# Tuning a nanobody against a bacterial glutaredoxin domain-containing protein

The target, a bacterial glutaredoxin domain-containing protein: MSNFKNIVLYRMVTPEKVCPYGLKAKALFEQKGWSFEDNHLKTRAETDAFKAKYNLQTTPLIFIDGKQIGGYSDLLEFLGEK

The starting nanobody: EVQLVESGGGLVQPGGSLRLSCAASGFTSRIDMMAWYRQAPGKGRELVAGILSSGYAEYADSVKGRFTISRDNAKNTLYLQMNSLRPEDTAVYYCAATLKTDGDSDDPRFYWGQGTLVTVSS

Modelled complex:
Amino acid sequence: MSNFKNIVLYRMVTPEKVCPYGLKAKALFEQKGWSFEDNHLKTRAETDAFKAKYNLQTTPLIFIDGKQIGGYSDLLEFLGEK
Amino acid sequence: EVQLVESGGGLVQPGGSLRLSCAASGFTSRIDMMAWYRQAPGKGRELVAGILSSGYAEYADSVKGRFTISRDNAKNTLYLQMNSLRPEDTAVYYCAATLKTDGDSDDPRFYWGQGTLVTVSS
């Protein structure tokens, strides 16, 4: 069972694109059976504003227990699943 | 050159079923995500369902429980089983795919098919 009390995922889901890495993060959490908050960035403009706010190169963005983990690759490294 | 070719569209009565196929060819690297989108006349394009190479699938709320997305990775073929069809499902259905990249990206290039028309009418 996960020791994580709070997982938050922000990912781009727009009418013309779905971020593959955002979806991979969601898939990983569901496969692990971990509860998480799934927040959609619904336009390119909203996504770009979000990236500027958190100084990100890309999305998704993941928080675990209030700690900014980063994107999907950072999540894998954090979990030791390279 | 990358090609996505949809087939299986047609005219069907409400409550009926159709199965769409999409054959992908010409990719220079492994296909990562595949998806079905649709566009009704005069409307914007919308995601119907997406599927990762692992088989993990996500659906638009409007089609959950009625549509099933699947893929055959060996053949690079995408499927959409559409059951309990409704007039509001009438649209051109587009196959989409993106290639695996070396790093994370939230704006990968999507490749698109020409579309196949599904008409649900009594």
């Amino acid at each position: 069972m996960s020791n994580f009390k709070n997982i938050v995922l922000y990912r781009m889901v727009t009418p013309e694109k779905v971020c593959p890495y955002g979806l991979k993060a969601k898939a990983l959490f569901e496969q692990k059976g971990w509860s998480f908050e799934d927040n959609h960035l619904k336009t390119r403009a909203e996504t770009d504003a979000f990236k500027a706010k958190y100084n990100l190169q890309t999305t998704p963005l993941i928080f675990i227990d209030g700690k900014q983990i980063g994107g999907y690759s950072d999540l894998l490294e954090f979990l030791g699943e390279k | 050159e990358v090609q996505l070719v949809e087939s299986g569209g047609g005219l069907v009565q409400p409550g009926g079923s159709l199965r769409l196929s999409c054959a992908a060819s010409g990719f220079t690297s492994r296909i990562d995500m595949m998806a079905w989108y649709r566009q009704a006349p005069g409307k914007g394009r919308e995601l119907v369902a997406g599927i990762l190479s692992s088989g993990y699938a996500e659906y638009a709320d409007s089609v959950k429980g009625r549509f099933t997305i699947s893929r055959d990775n060996a053949k690079n073929t995408l499927y959409l089983q559409m059951n309990s069809l409704r007039p509001e499902d009438t649209a051109v259905y587009y196959c989409a795919a993106t290639l695996k990249t070396d790093g994370d990206s939230d704006d990968p290039r999507f490749y698109w098919g020409q579309g196949t028309l599904v008409t649900v009418s009594s």

The site centres on the target's loop from V13 to C19 and the helix that follows, which presents P20, Y21, L23, K24 and K26. The nanobody's CDR1 and CDR2 loops cover this helix, while its framework meets the target loop. CDR3 reaches further, to target R44, K51, T58, T59 and S73. Residues are numbered sequentially along each chain, not by an antibody scheme.

All structures and binding changes here are computed, not measured, and reflect how a prediction rates each interface. Each candidate is compared with the parent sequence, the best design so far, and every mutation is in the binder.

## D32→Q + E58→Q + S105→L

Binder D32 forms a salt bridge with target K24, binder E58 pairs with target R11 and K26, and binder S105 only grazes the surface. What happens when the acids become glutamines and the serine becomes leucine?

Predicted binding is weaker. Q32 hydrogen-bonds to target K24 and Q58 to target R11, while L105 makes little contact. Trading charge pairs for neutral bonds may contribute, but the mutations cannot be judged separately.

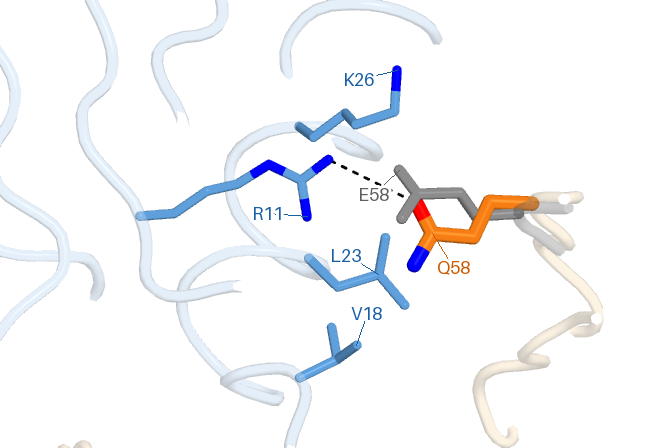
E58→Q beside target R11, V18, L23 and K26, with the old side chain gray, the new one orange and target residues blue. Only one of the repeated predictions is pictured each time, with dashes for its possible hydrogen bonds; the text goes by what most predictions agree on, which may be fewer bonds.

## R30→S + S105→Y + R109→P

Binder R30 and R109 have no lasting contact with the target, and S105 has very little. Do serine and proline in place of the arginines, with tyrosine at 105, make a difference?

The candidate scores about level with the parent sequence, which stays. S30 and P109 remain unengaged and Y105 only brushes the target, probably leaving the important contacts undisturbed.

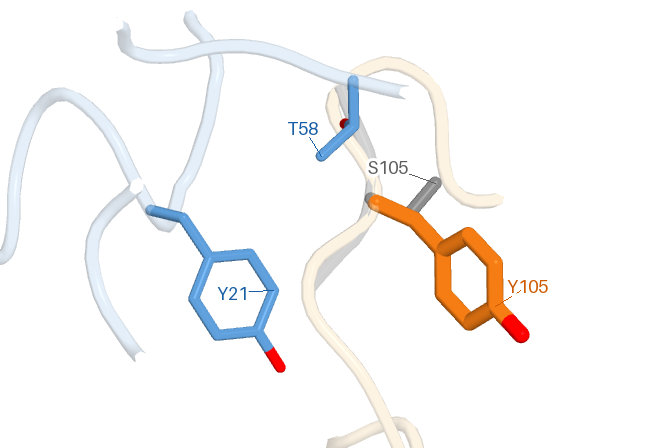
S105→Y beside target Y21 and T58.

## L52→F + E58→M + G103→E

Binder L52 rests against target L23 and K24, E58 pairs with target R11 and K26, and the G103 backbone bonds to target Y21. How do phenylalanine, methionine and glutamate fare in their places?

This candidate ranks far worse. The prediction finds no reliable placement for the binder, so there are no contacts to explain the drop or single out a mutation.

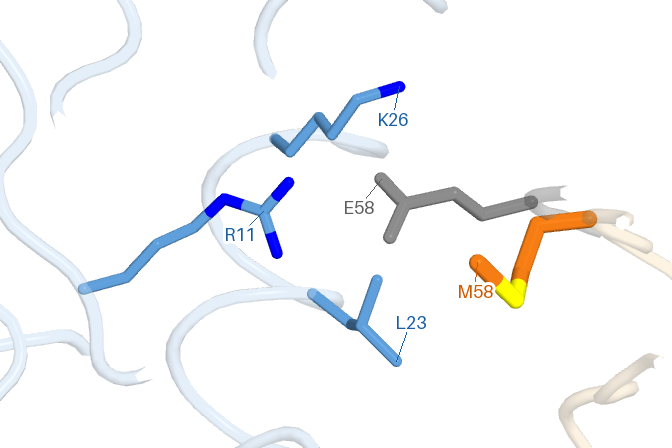
E58→M with target R11, L23 and K26.

## Y56→L

In CDR2, Y56 lies across target L23, K26, A27 and E30 and hydrogen-bonds to E30. What does leucine do here?

It scores below the parent sequence. L56 reaches only target L23 and A27, and binder E58 loses its salt bridge to target K26. The tyrosine probably suits this helix because its ring covers a broad surface and its hydroxyl reaches the acid.

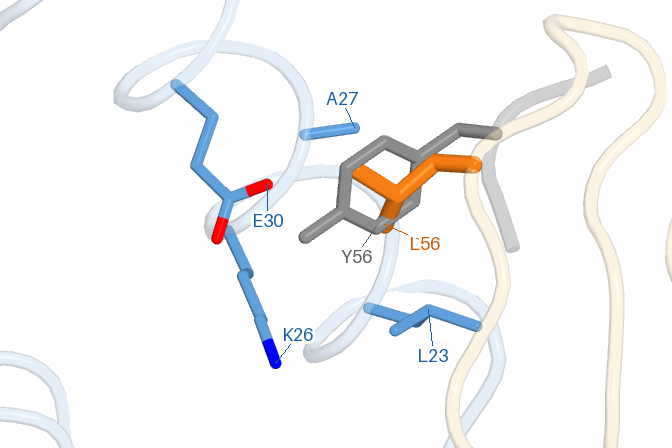
Y56→L against target L23, K26, A27 and E30.

## T101→G

T101 in CDR3 hydrogen-bonds to target Y21. What follows when glycine removes its side chain?

Predicted binding is essentially unchanged, and the mutation is not kept. G101 makes no steady contact, while binder D104 gains a backbone bond to target T58. The threonine's bond seems dispensable or easily offset.

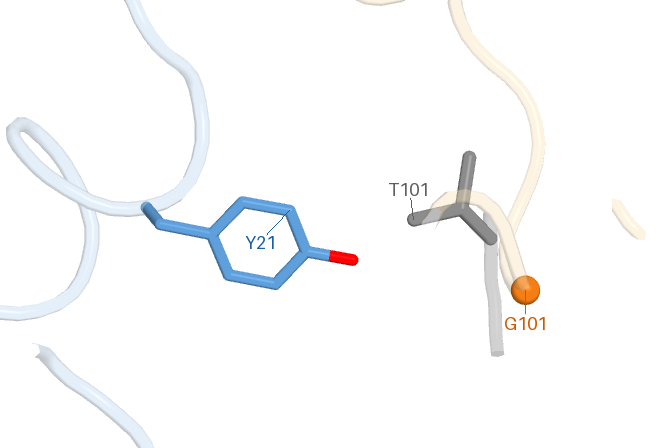
T101→G next to target Y21.

## D32→L

D32 in CDR1 pairs with the positive charge of target K24. How does a nonpolar leucine compare?

The two rank about the same, so the parent sequence stands. L32 gives up the salt bridge and leans on target P20 instead. That nonpolar contact may compensate, or the charge pair may be worth little.

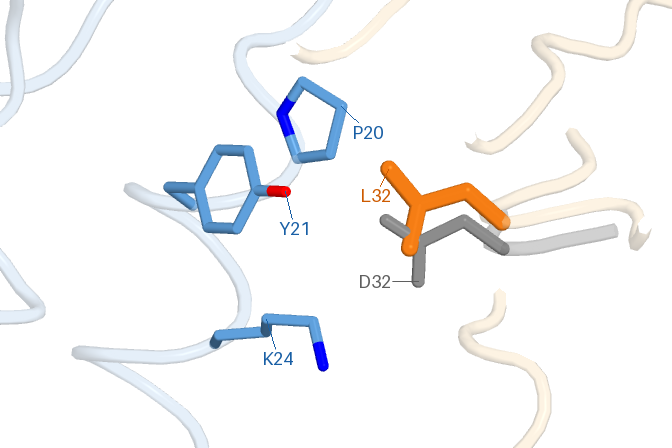
D32→L near target P20, Y21 and K24.

## E58→S + G103→M + D106→E

Binder E58 pairs with target R11 and K26, and G103 bonds to target Y21. Binder D106 bridges to target R44 and K51 and hydrogen-bonds to target T58 and T59. What comes of serine, methionine and glutamate at these positions?

The ranking hardly moves, and the parent sequence remains. S58 almost loses contact, while E106 keeps the salt bridge to target K51 but not the hydrogen bonds. M103 settles against target P20 and Y21, and the framework gains bonds to the backbone of target T14 and P15. Gains and losses may cancel.

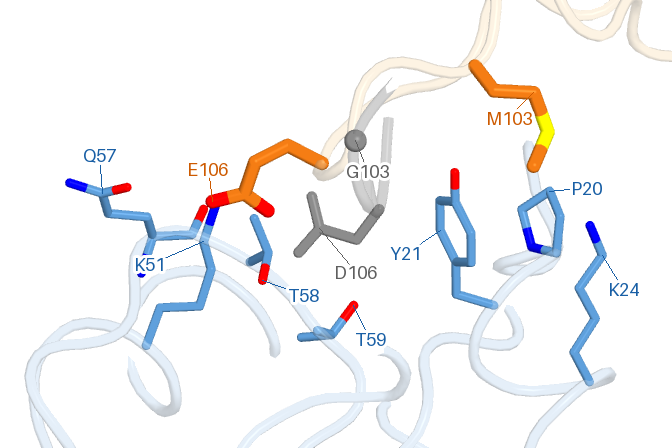
D106→E + G103→M among target P20, Y21, K24, K51, Q57, T58 and T59.

## T101→V + D107→Y + F110→L

Binder T101 bonds to target Y21, while D107 and F110 meet target K17, by charge and by packing respectively. Where do valine, tyrosine and leucine leave the design?

It scores about the same and is not carried forward. V101 and L110 lose touch with the target, and Y107 only skims target K17. The old contacts appear not to be essential in this setting.

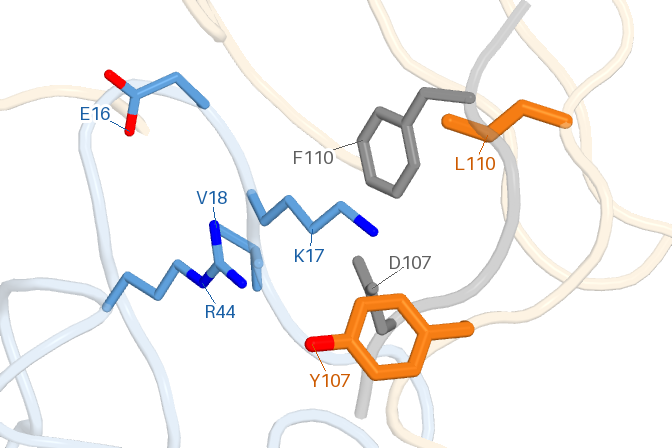
D107→Y + F110→L with target E16, K17, V18 and R44.

## E58→D

Binder E58 pairs with target R11 and K26 and touches target L23, close to the like charge of target D38. What if the acid is one carbon shorter?

Predicted binding is stronger, and this becomes the parent sequence. D58 keeps the salt bridges and now also nestles against target K26. Elsewhere, binder Y37, F110 and W112 gain contacts with target T14, V18 and E16, respectively. The shorter side chain may let the nanobody sit more snugly without giving up its charge pairing.

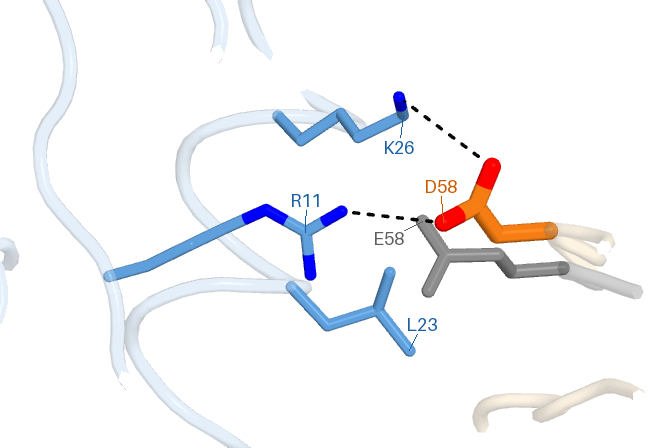
E58→D facing target R11, L23 and K26.

## M33→L

M33 in CDR1 covers a nonpolar patch formed by target V18, P20 and L23. How does leucine do on this patch?

The candidate ranks better, so L33 joins D58 in the parent sequence. It touches target V18 and P20 but no longer L23, so the contacts do not explain the gain. Perhaps the less flexible leucine costs less to hold in place.

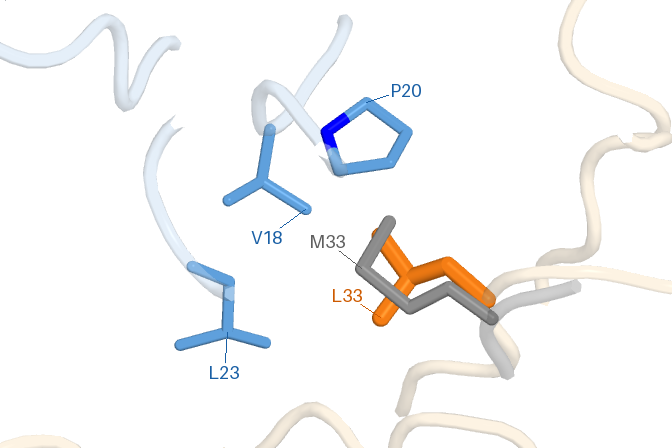
M33→L over target V18, P20 and L23.

## L33→F + S105→Y + D107→W

Binder L33 touches target V18 and P20, S105 makes only glancing contact, and D107 now pairs with target K17 and R44. What happens when all three turn aromatic?

Predicted binding is far weaker. F33 reaches target L23, W107 lies against target M12, K17 and R44, and Y105 stays marginal. However, the D107 salt bridges disappear, as do the bonds from binder Y37 to the backbone of target T14 and V18. The combined bulk may shift the framework on the target loop.

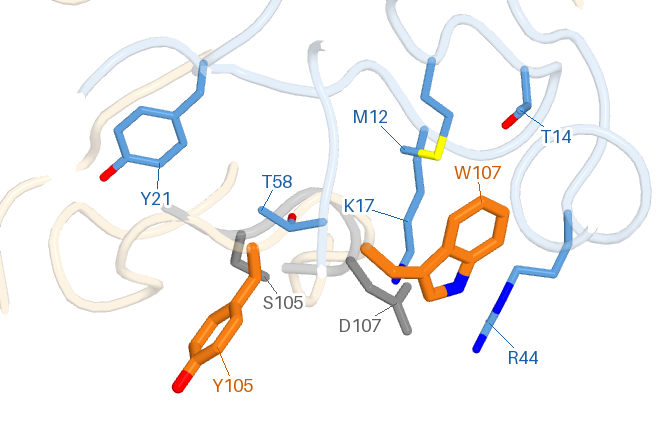
D107→W + S105→Y with target M12, T14, K17, Y21, R44 and T58.

## Y56→F + D104→N + F110→D

Binder Y56 hydrogen-bonds to target E30, D104 bonds to target S73, and F110 rests on target K17 and V18. What is the effect of phenylalanine, asparagine and aspartate, in that order?

The result scores below the parent sequence. F56 keeps its packing but lacks the hydroxyl for target E30, and N104 lets go of target S73. D110 gains a salt bridge to target K17. The lost hydrogen bonds plausibly outweigh that gain, though no mutation is isolated.

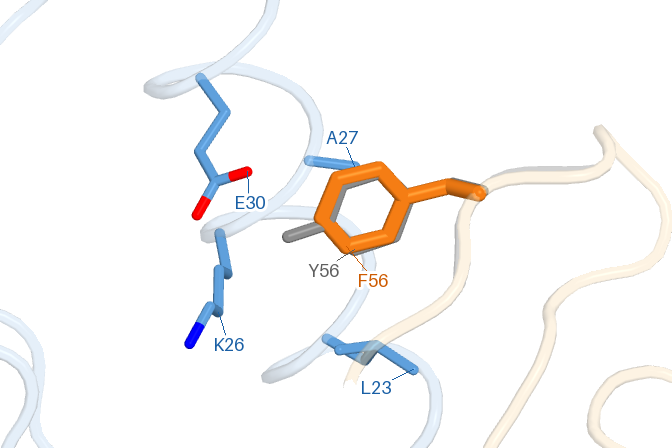
Y56→F against target L23, K26, A27 and E30.

## L33→M + P108→G + F110→D

Binder L33 sits on target V18 and P20. P108 touches target P20 and bonds through its backbone to target K17, and F110 lies against target K17 and V18. How does restoring methionine work alongside glycine at 108 and aspartate at 110?

This candidate scores above the parent sequence and replaces it. M33 regains target L23, G108 keeps the backbone bond, and D110 forms a salt bridge with target K17. Binder T98 now meets target P20. Since methionine alone ranks below leucine in the earlier comparison, the gain probably comes from the CDR3 pair, with glycine perhaps freeing the loop to position the acid.

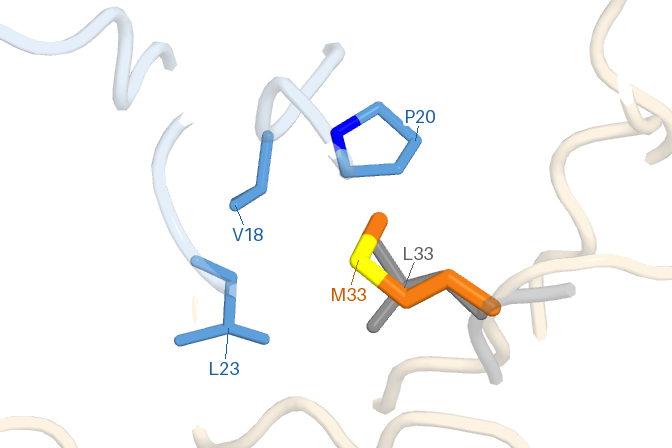
L33→M over target V18, P20 and L23.

## D104→W

Binder D104 touches target Y21 and hydrogen-bonds to the backbone of target Y72 and S73, as well as to the S73 side chain. What does tryptophan do in this spot?

It ranks far worse. W104 contacts target Y21, S73 and L76 but makes none of those bonds, and salt bridges to target K26 and R44 are lost elsewhere. Aspartate probably suits the exposed backbone NH groups at the start of a helix, which an aromatic ring cannot satisfy in the same way.

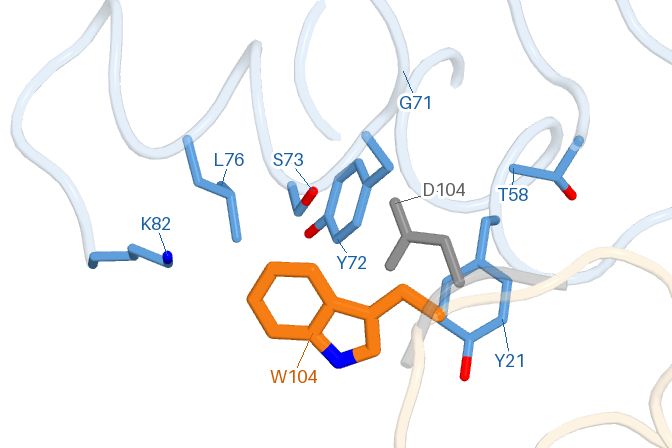
D104→W among target Y21, T58, G71, Y72, S73, L76 and K82.

## S105→Y + G108→P + D110→F

Binder S105 scarcely meets the target, while G108 and D110 hold target K17 by a backbone bond and a salt bridge. What if tyrosine enters at 105 as the original proline and phenylalanine return?

The candidate scores far below the parent sequence. Y105 adds little, P108 and F110 recover their nonpolar contacts, and binder D107 takes over the pairing with target K17. Binder Y37 and T98 lose target E16 and P20. This supports the value of G108 with D110, although the contacts do not explain so large a drop and Y105 may share the blame.

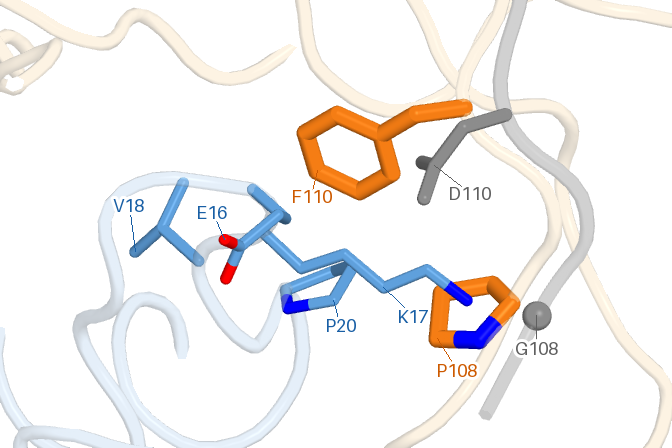
D110→F + G108→P beside target E16, K17, V18 and P20.

## D104→L

Binder D104 hydrogen-bonds to target Y72 and S73. How does leucine, similar in shape but nonpolar, compare?

Predicted binding is much weaker. L104 leaves those residues and only grazes target T58. With a large and a moderate hydrophobic side chain both faring poorly, the likely cause is the missing carboxylate more than size.

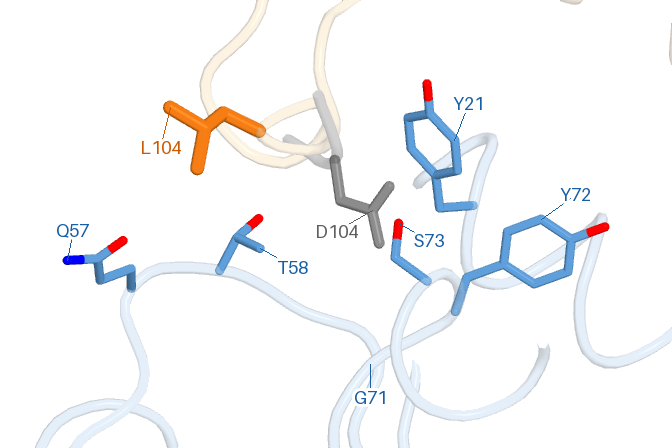
D104→L near target Y21, Q57, T58, G71, Y72 and S73.

## What this target wants from a binder

The best design carries E58→D + P108→G + F110→D and ranks far better than the start, with a confidently predicted interface.

Its sequence: EVQLVESGGGLVQPGGSLRLSCAASGFTSRIDMMAWYRQAPGKGRELVAGILSSGYADYADSVKGRFTISRDNAKNTLYLQMNSLRPEDTAVYYCAATLKTDGDSDDGRDYWGQGTLVTVSS

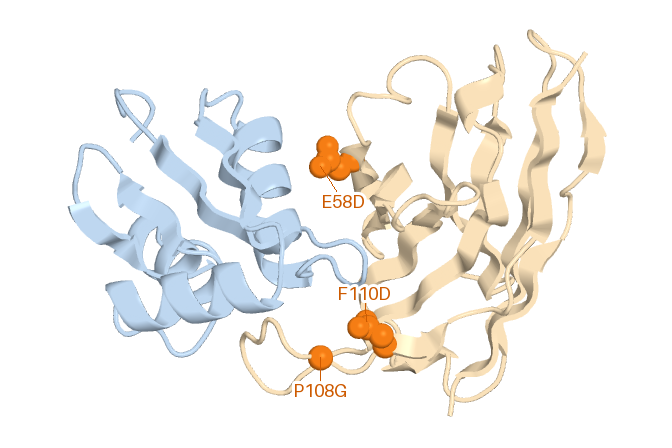
The final complex, with the target pale blue, the binder pale orange and side chains that differ from the start as orange spheres.

The predictions favor short acidic side chains around a nonpolar centre. The clearest need is aspartate at binder position 104, bonding to target Y72 and S73. At 58, aspartate is preferred to glutamate for pairing with target R11 and K26. Aspartate at 110 faces target K17, though it is favored only in company with glycine at 108.

In the centre, the predictions favor leucine or methionine at binder position 33, over target V18 and P20, and tyrosine at 56, along the helix to target E30. Leucine at 33 is untested with the final CDR3. Binder Y37, L52 and D106 also line the interface, but none is changed alone.

Binder positions 32 and 101 tolerate some change. The predictions argue against hydrophobic residues at 104, replacing the tyrosine at 56, and adding several bulky side chains at once, since extra packing here often fails to repay lost hydrogen bonds and salt bridges.